# An antibody Fv against a Pseudomonas lumazine-binding protein

The target was a lumazine-binding protein from Pseudomonas: MSTPKSELLKVIQRYFDALYFGRSDWFNEIFHAEARLFSSTDDEFIMLDLPLYLERITRREAPAQRNDPRVDEIISLEMPTPTTAHVRVRDLYLPQSFVDDMTLIFLGDTWKIVSKVWHYEAA

The starting Fv, with VH and VL each numbered sequentially, was: VH: EVQLVQSGAEVKKPGESLKISCKGSGYTFTYSRIGWVRQMPGKGLEWMGDILPLTLKAYYSEKFKVQVTISADKSISTAYLQWSSLKASDTAMYYCARRTLATFIGDDYWGQGTLVTVSS VL: DIVMTQTPLSLSVTPGQPASISCRSSQSVYYFGGFYNLHWYLQKPGQSPQLLIYEASFRYEGVPDRFSGSGSGTDFTLKISRVEAEDVGVYYCMQKLYYRKTFGQGTKVEIK

Backbone model:
């Protein structure tokens, strides 16, 4: 039997791979259907639901198609309760670097991302 | 069904104040921006500013920031554009437009316009 | 402010023929995540503007597939593959980088 942390790390690895390969179907697996995504980079408030996020992933050129380098860094990971987790990551979509701050819930037998808050800067 | 309904046409004299309205329905008013766009007779579109009703923070074009005030009343899902002292050069059609918080989509719904005529 | 320049300013088209409108910005309108904050609107005679294309190349819901957008950086194009009578009006490009929206001058499309 895998541990809760090892299952969480599999979801985070899937997240990084989904970003790099532009796989909206993989994002659909790891996000909760009611997830919300937010940013206020440069004082521009953005709020997305999952369908709109998946559409944008599908419509953009994937980093893999550009042969971009990967950073794929876990900045922090905390599991304060059996059903909650917080993960902060850094990833690239050149020419920008992103910090993605995610809250996850353990639901059924898997971890689902219920929120993502991001900030970007020049890489 | 998303709708933006603007207040009726106005005929004013220079120096008078004016407040026109844009009422949104069919969506969560506080989860979108309302922008104001001027179209002078026979001219193109000019962005004046917008407001996020969630925070009541307004953002202005530099050209218009001292000429108008943009506000909103969340309780009646209404945004406002107002002048403290109208000028003849304010004669124009004024549109409101909604932009969702997913800012990538642009201004997807527009009001019918409010014609403002300022003459002595 | 970012200046948006449209060419041509007027276009007279035989029905069923293609039309092409250019929009150039004074600086890049790159947003983030691979997208350009560049949109196209149509204002039909006597009507409010309506959204056609968002983020340079994506058709808004309900817009016919004869409309397409392309471009990157500072140079963008709207194409109508076969102009119909209902397509007459003034076409505007607009950039919205952060809060500073600016429209192009407009391109009037007429049927000849």
């Amino acid at each position: 039997m895998s541990t809760p942390k090892s299952e969480l790390l599999k979801v985070i690895q899937r997240y990084f791979d989904a970003l790099y390969f532009g796989r909206s179907d993989w994002f659909n697996e790891i996000f909760h259907a009611e997830a919300r995504l937010f940013s206020s980079t440069d004082d521009e408030f953005i709020m997305l639901d999952l369908p709109l996020y998946l559409e944008r992933i599908t419509r953009r050129e994937a980093p893999a198609q550009r042969n971009d380098p990967r950073v794929d860094e876990i900045i922090s990971l905390e599991m304060p309760t059996p059903t909650t987790a917080h993960v902060r990551v850094r990833d690239l979509y050149l020419p920008q670097s992103f910090v993605d701050d995610m809250t996850l819930i353990f639901l059924g037998d898997t971890w689902k991302i219920v929120s993502k808050v991001w900030h970007y800067e020049a890489a | 069904e998303v709708q933006l309904v603007q207040s009726g046409a106005e005929v004013k004299k220079p120096g008078e104040s004016l407040k026109i309205s844009c009422k949104g329905s069919g969506y969560t008013f506080t989860y979108s921006r309302i922008g104001w766009v001027r179209q002078m007779p026979g001219k193109g579109l000019e962005w004046m500013g917008d407001i996020l009703p969630l925070t009541l923070k307004a953002y202005y074009s530099e050209k218009f920031k001292v000429q108008v005030t943009i506000s909103a009343d969340k309780s009646i899902s209404t945004a406002y554009l107002q002048w403290s002292s109208l000028k003849a050069s304010d004669t124009a059609m004024y549109y409101c437009a909604r932009r969702t918080l997913a800012t990538f989509i642009g201004d997807d719904y527009w009001g019918q316009g409010t014609l403002v005529t300022v003459s002595s | 402010d970012i200046v948006m320049t449209q060419t041509p300013l007027s276009l007279s088209v035989t029905p069923g023929q293609p039309a092409s409108i250019s929009c150039r910005s004074s600086q890049s309108v790159y947003y983030f995540g691979g997208f350009y904050n560049l949109h196209w609107y149509l204002q039909k005679p006597g009507q409010s503007p309506q959204l056609l294309i968002y983020e340079a190349s994506f058709r808004y819901e309900g817009v016919p597939d004869r409309f397409s957008g392309s471009g990157s950086g500072t140079d963008f194009t709207l194409k109508i593959s076969r102009v119909e009578a209902e397509d007459v009006g003034v076409y505007y490009c607009m950039q919205k980088l952060y809060y500073r929206k600016t429209f192009g001058q407009g391109t009037k499309v007429e049927i000849k």

All structures and binding outcomes described here were predicted by computer, and none was measured.

## VL CDR1 beside target Q96

The first variant combined VL G33S and VL Y54F. In the starting design, which served as the baseline, the backbone of G33 hydrogen-bonded to target Q96, and the framework residue Y54 hydrogen-bonded to target R59. The pair was predicted to weaken binding greatly. No reliable pose emerged, so neither replacement could be singled out as the cause.

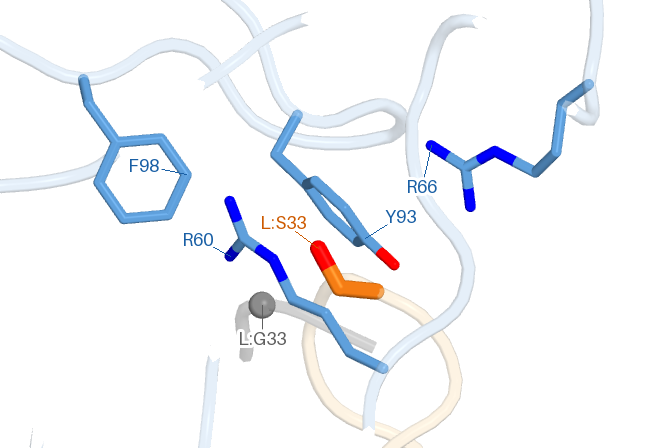
VL G33S is overlaid on the baseline pose near target R60, R66, Y93 and F98, with the old residue gray, the new one orange and the target's residues blue. Dashes in these pictures mark polar contacts in a single prediction; some don't hold up in repeat predictions, and the text doesn't count them.

VL G33K was tried with VH L101F. In CDR3, L101 lay against target F45 and M47 and shared a backbone hydrogen bond with M47. Predicted affinity fell. The placement of this variant was also too uncertain to show why.

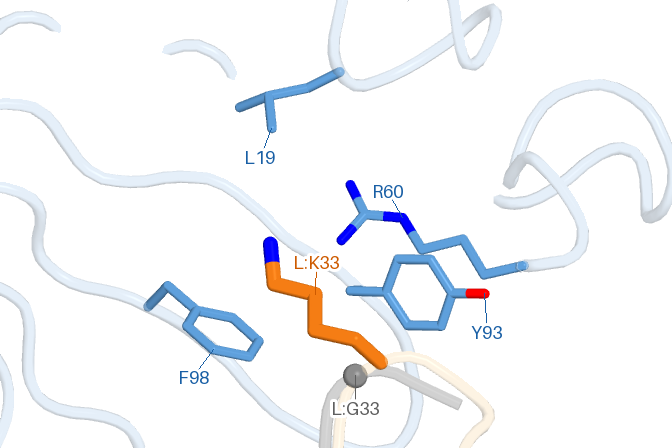
VL G33K is shown with target L19, R60, Y93 and F98.

VL Y31F and VL G33Q changed CDR1 residues that both made backbone hydrogen bonds to target Q96. The modelled interaction got weaker. F31 rested on target E44 and I46, while Q33 hydrogen-bonded to target R60 and touched Y93 and F98. The bonds to Q96 were gone, as were those from VH R33 to target E44 and F45, and the new contacts apparently did not repay these losses.

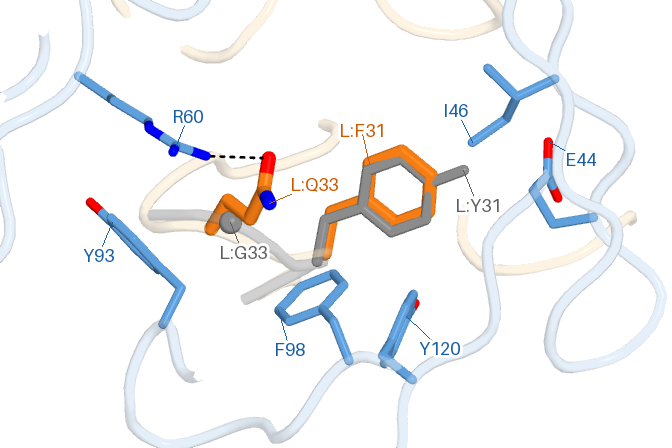
VL G33Q and Y31F appear among target E44, I46, R60, Y93, F98 and Y120.

VL G33Q was then made alone, again replacing the glycine that bonded to target Q96. It was expected to reduce affinity. There was no dependable pose to interpret, but glutamine was evidently unfavorable even with VL Y31 intact. None of these replacements was kept.

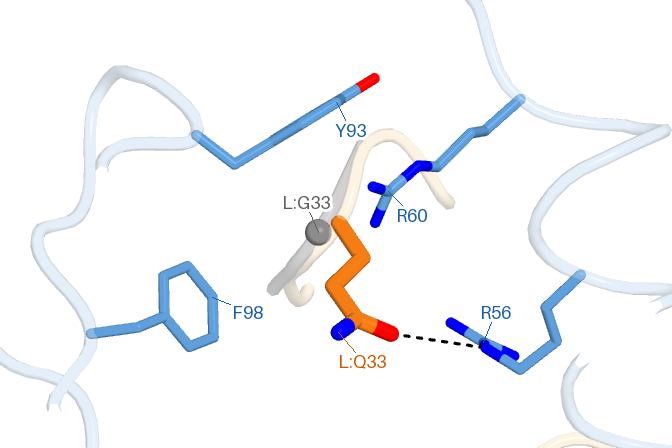
VL G33Q is drawn beside target R56, R60, Y93 and F98.

## The VL framework beside target R59

VL Y54K replaced the tyrosine that hydrogen-bonded to target R59. Predicted affinity hardly moved, and the baseline stood. The lysine formed a salt bridge with target E55 but also lay near the positive R59, so attraction and repulsion may have cancelled.

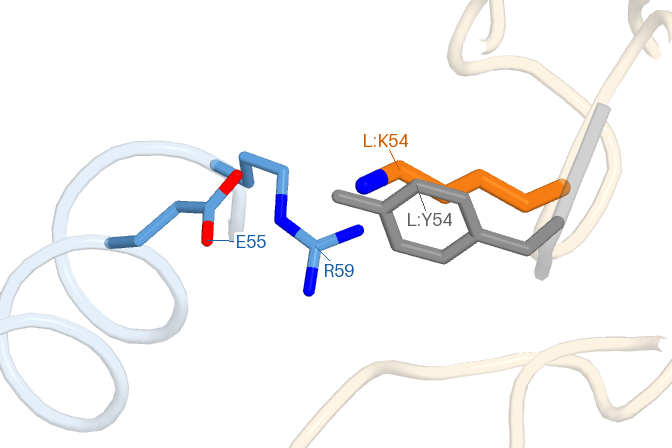
VL Y54K is shown with target E55 and R59.

## Around the target's acidic loop and F45

VH L54F enlarged a CDR2 leucine that only grazed target F45. The modelled interaction stayed about the same, and leucine was retained. The phenylalanine found no lasting partner, and VH R33 lost its hydrogen bond to the F45 backbone. Extra bulk seemed to offer little at this edge.

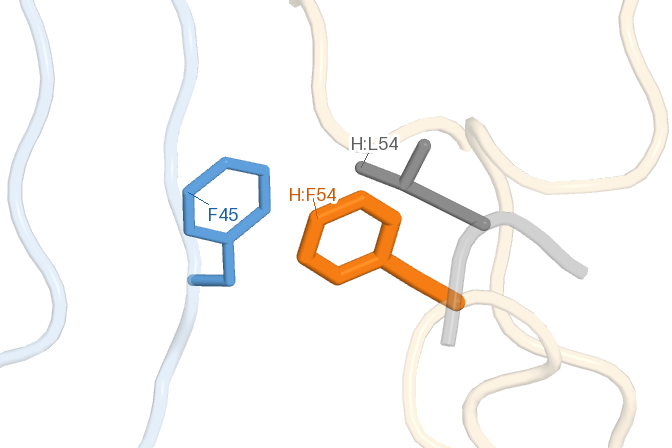
VH L54F is drawn with target F45.

VH R33Y replaced a CDR1 arginine that formed a salt bridge with target E44 and a hydrogen bond to the backbone of F45. It was predicted to strengthen binding greatly and became the baseline. The tyrosine kept the backbone bond and lay against E44. VH L54 now packed against F45, although VH Y59 lost a hydrogen bond to target D43. A rigid ring with a polar tip probably fitted this loop better than a flexible arginine, and the charge may have been dispensable because VH R99 and VL K96 also paired with E44.

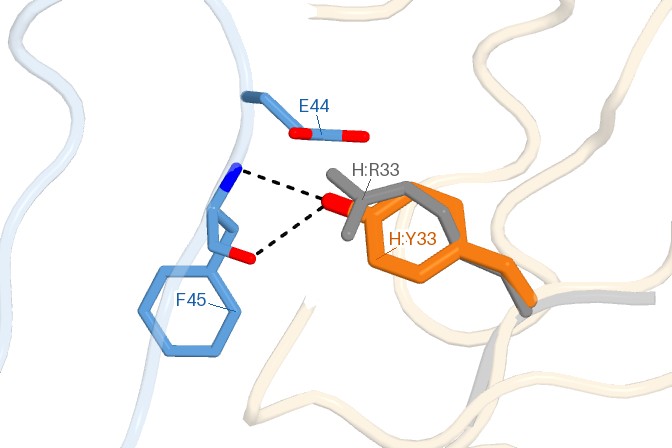
VH R33Y appears beside target E44 and F45.

VL Y99M changed a CDR3 tyrosine that rested on target E44 in the new baseline. Predicted affinity rose, and the replacement was carried forward. Methionine kept that contact, and VL Y31 also settled against E44. However, VL K96 lost its salt bridge to E44, and VH F104 lost contact with target L52. A flexible side chain may have eased local packing, but the contacts did not clearly explain the gain.

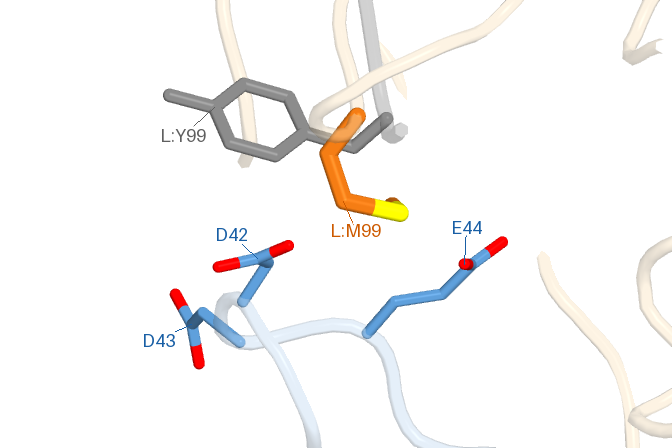
VL Y99M is shown with target D42, D43 and E44.

VH Y59H was paired with VH L101R. Y59, in CDR2, hydrogen-bonded to the backbone of target D43, while L101 covered target F45 and M47. The variant was expected to reduce affinity sharply and was set aside. H59 bonded to D43, and R101 kept its packing and backbone bond with M47 but no longer covered F45. Placing a charge on this nonpolar patch was a plausible cost, although the histidine could have contributed.

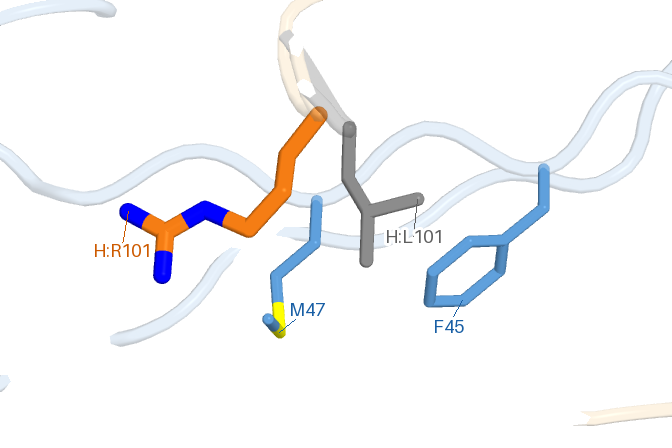
VH L101R is drawn with target F45 and M47.

## VL CDR1 between target E44 and the aromatic patch

VL Y31E came with VL F58Y. Y31 touched and hydrogen-bonded to target E44 and made a backbone bond to Q96, while F58, in CDR2, leaned on target R59. The modelled interaction weakened, and neither replacement was kept. Y58 held its contact and added a hydrogen bond to the R59 backbone. E31 kept its bond to Q96 but brought a negative charge close to E44, and VL Y30 and G33 lost their contacts with Q96. Repulsion was a likely contributor, though the pairing left this unproven.

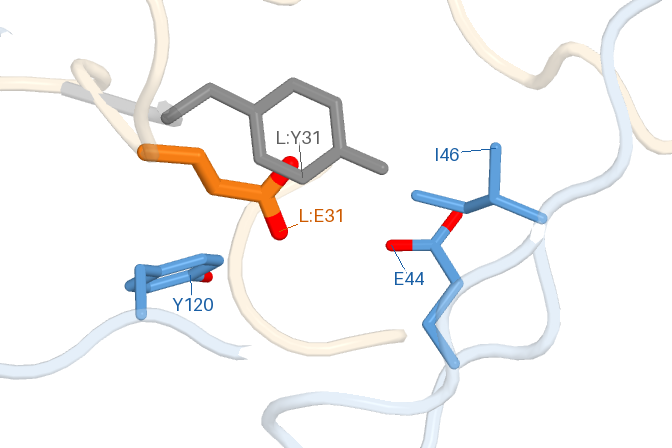
VL Y31E appears with target E44, I46 and Y120.

VL F32N replaced a ring nestled among target I46, F98, W118 and Y120. Predicted affinity fell steeply, so phenylalanine stayed. The asparagine touched only target Q96, and neighboring VL Y31 lost its hydrogen bond to E44. A small polar amide presumably could not cover this hydrophobic, largely aromatic patch.

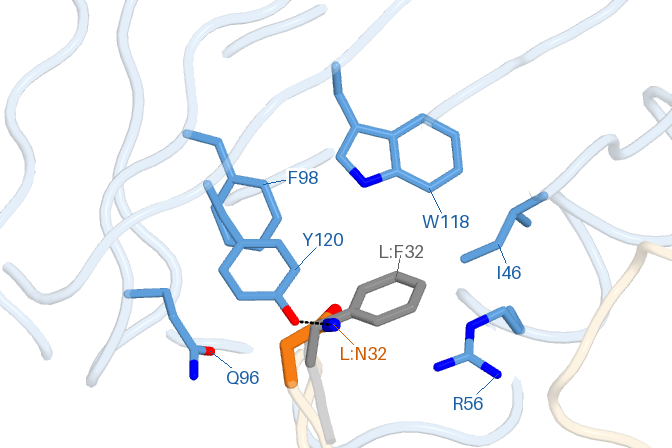
VL F32N is shown among target I46, R56, Q96, F98, W118 and Y120.

VL Y31L exchanged the tyrosine that engaged target E44 and Q96 for an aliphatic residue. It was expected to hurt binding and was dropped. Leucine merely brushed target R56, and VL Y30 and G33 again lost hold of Q96. The tyrosine therefore seemed both to bind E44 and to position the surrounding loop.

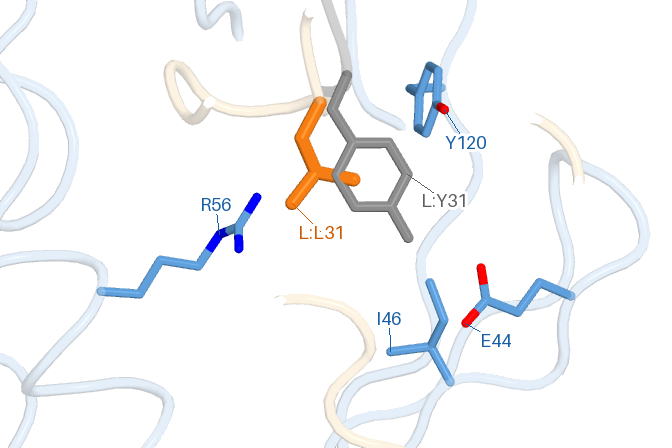
VL Y31L is drawn with target E44, I46, R56 and Y120.

## VH CDR2 beside target F45

VH L52V shortened a leucine that lay against target F45. It was predicted to weaken binding, leaving the baseline unchanged. Valine made no persistent contact with the target, probably because it could not reach the ring.

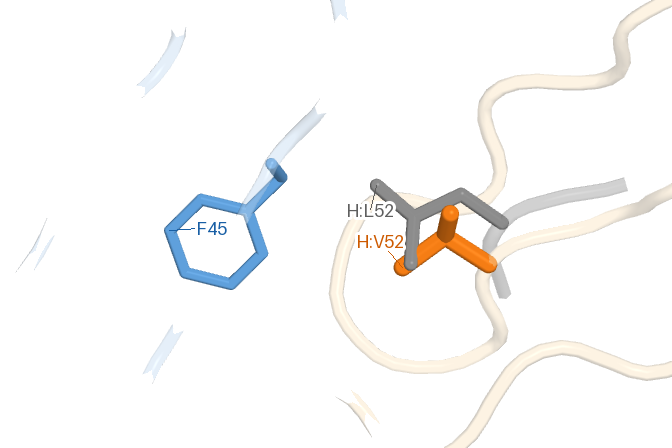
VH L52V is shown with target F45.

## VL CDR1 near target R56, R60 and F98

VL G33E was combined with VL Y98K. G33 made its backbone bond to target Q96, and Y98, in CDR3, rested on target D42. The pair was expected to enhance affinity and became the baseline. E33 formed salt bridges with target R56 and R60, packed against R60 and F98, and made a backbone hydrogen bond to Y93. K98 still touched D42, while VH R99 lost its salt bridge to target E44. Pairing with the arginines could explain why this variant fared better than those with serine, lysine or glutamine at VL 33, but neither replacement was tested alone.

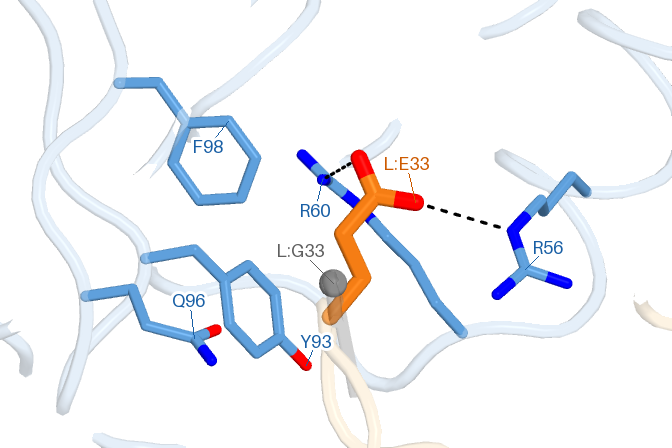
VL G33E appears among target R56, R60, Y93, Q96 and F98.

VH T103S and VL F32V made two side chains smaller. T103, in CDR3, touched and hydrogen-bonded to target E44, while F32 contacted target I46, R56, F98, W118 and Y120. Predicted affinity was essentially unchanged, and the pair was not adopted. Serine kept the hydrogen bond, and valine still reached F98 and Y120. VH R99 and VL K96 regained salt bridges to E44 as VL Y31 let go of it. Unlike asparagine, valine may have preserved enough nonpolar contact, although the serine and the different baseline clouded the comparison.

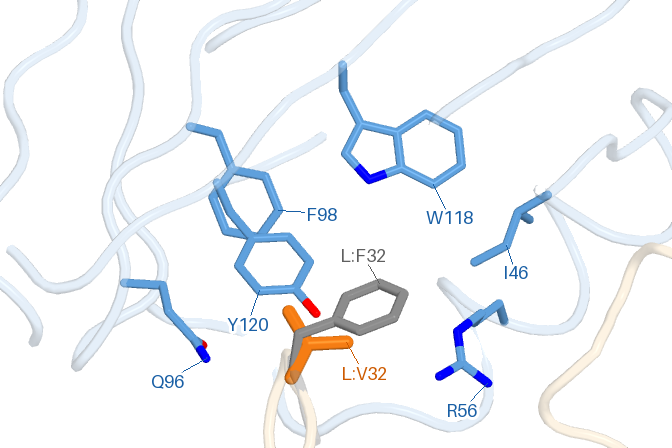
VL F32V is drawn with target I46, R56, Q96, F98, W118 and Y120.

## The interface as a whole

The best design carried VH R33Y with VL G33E, Y98K and Y99M. Its pose was modelled with confidence, and it was predicted to bind far more strongly than the starting Fv.

Its sequence was: VH: EVQLVQSGAEVKKPGESLKISCKGSGYTFTYSYIGWVRQMPGKGLEWMGDILPLTLKAYYSEKFKVQVTISADKSISTAYLQWSSLKASDTAMYYCARRTLATFIGDDYWGQGTLVTVSS VL: DIVMTQTPLSLSVTPGQPASISCRSSQSVYYFEGFYNLHWYLQKPGQSPQLLIYEASFRYEGVPDRFSGSGSGTDFTLKISRVEAEDVGVYYCMQKLKMRKTFGQGTKVEIK

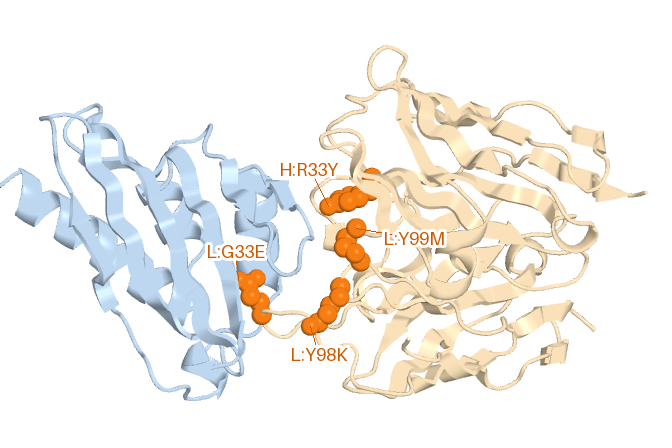
The whole final complex shows the target in pale blue and the Fv in pale orange, with side chains that differ from the start as orange spheres.

Along the target's D42 to M47 stretch, the predictions favored close packing and hydrogen bonding. Tyrosine was strongly preferred to arginine at VH 33, and methionine to tyrosine at VL 99. Target F45 and M47 were best served by nonpolar side chains of sufficient reach, with leucine at VH 52 and, on less direct evidence, at VH 101.

In VL CDR1, the predictions favored tyrosine at 31 to engage target E44 and Q96, and a hydrophobic residue at 32 to cover the patch around target F98 and Y120. They also favored glutamate at VL 33, facing target R56 and R60, at least when accompanied by lysine at VL 98. VH 54 and VL 54 each tolerated a replacement without gain.

The replacements to avoid were valine at VH 52, leucine at VL 31, asparagine at VL 32 and glutamine at VL 33. Paired replacements also argued, less firmly, against a negative charge at VL 31 beside target E44 and a positive charge at VH 101 over target F45 and M47.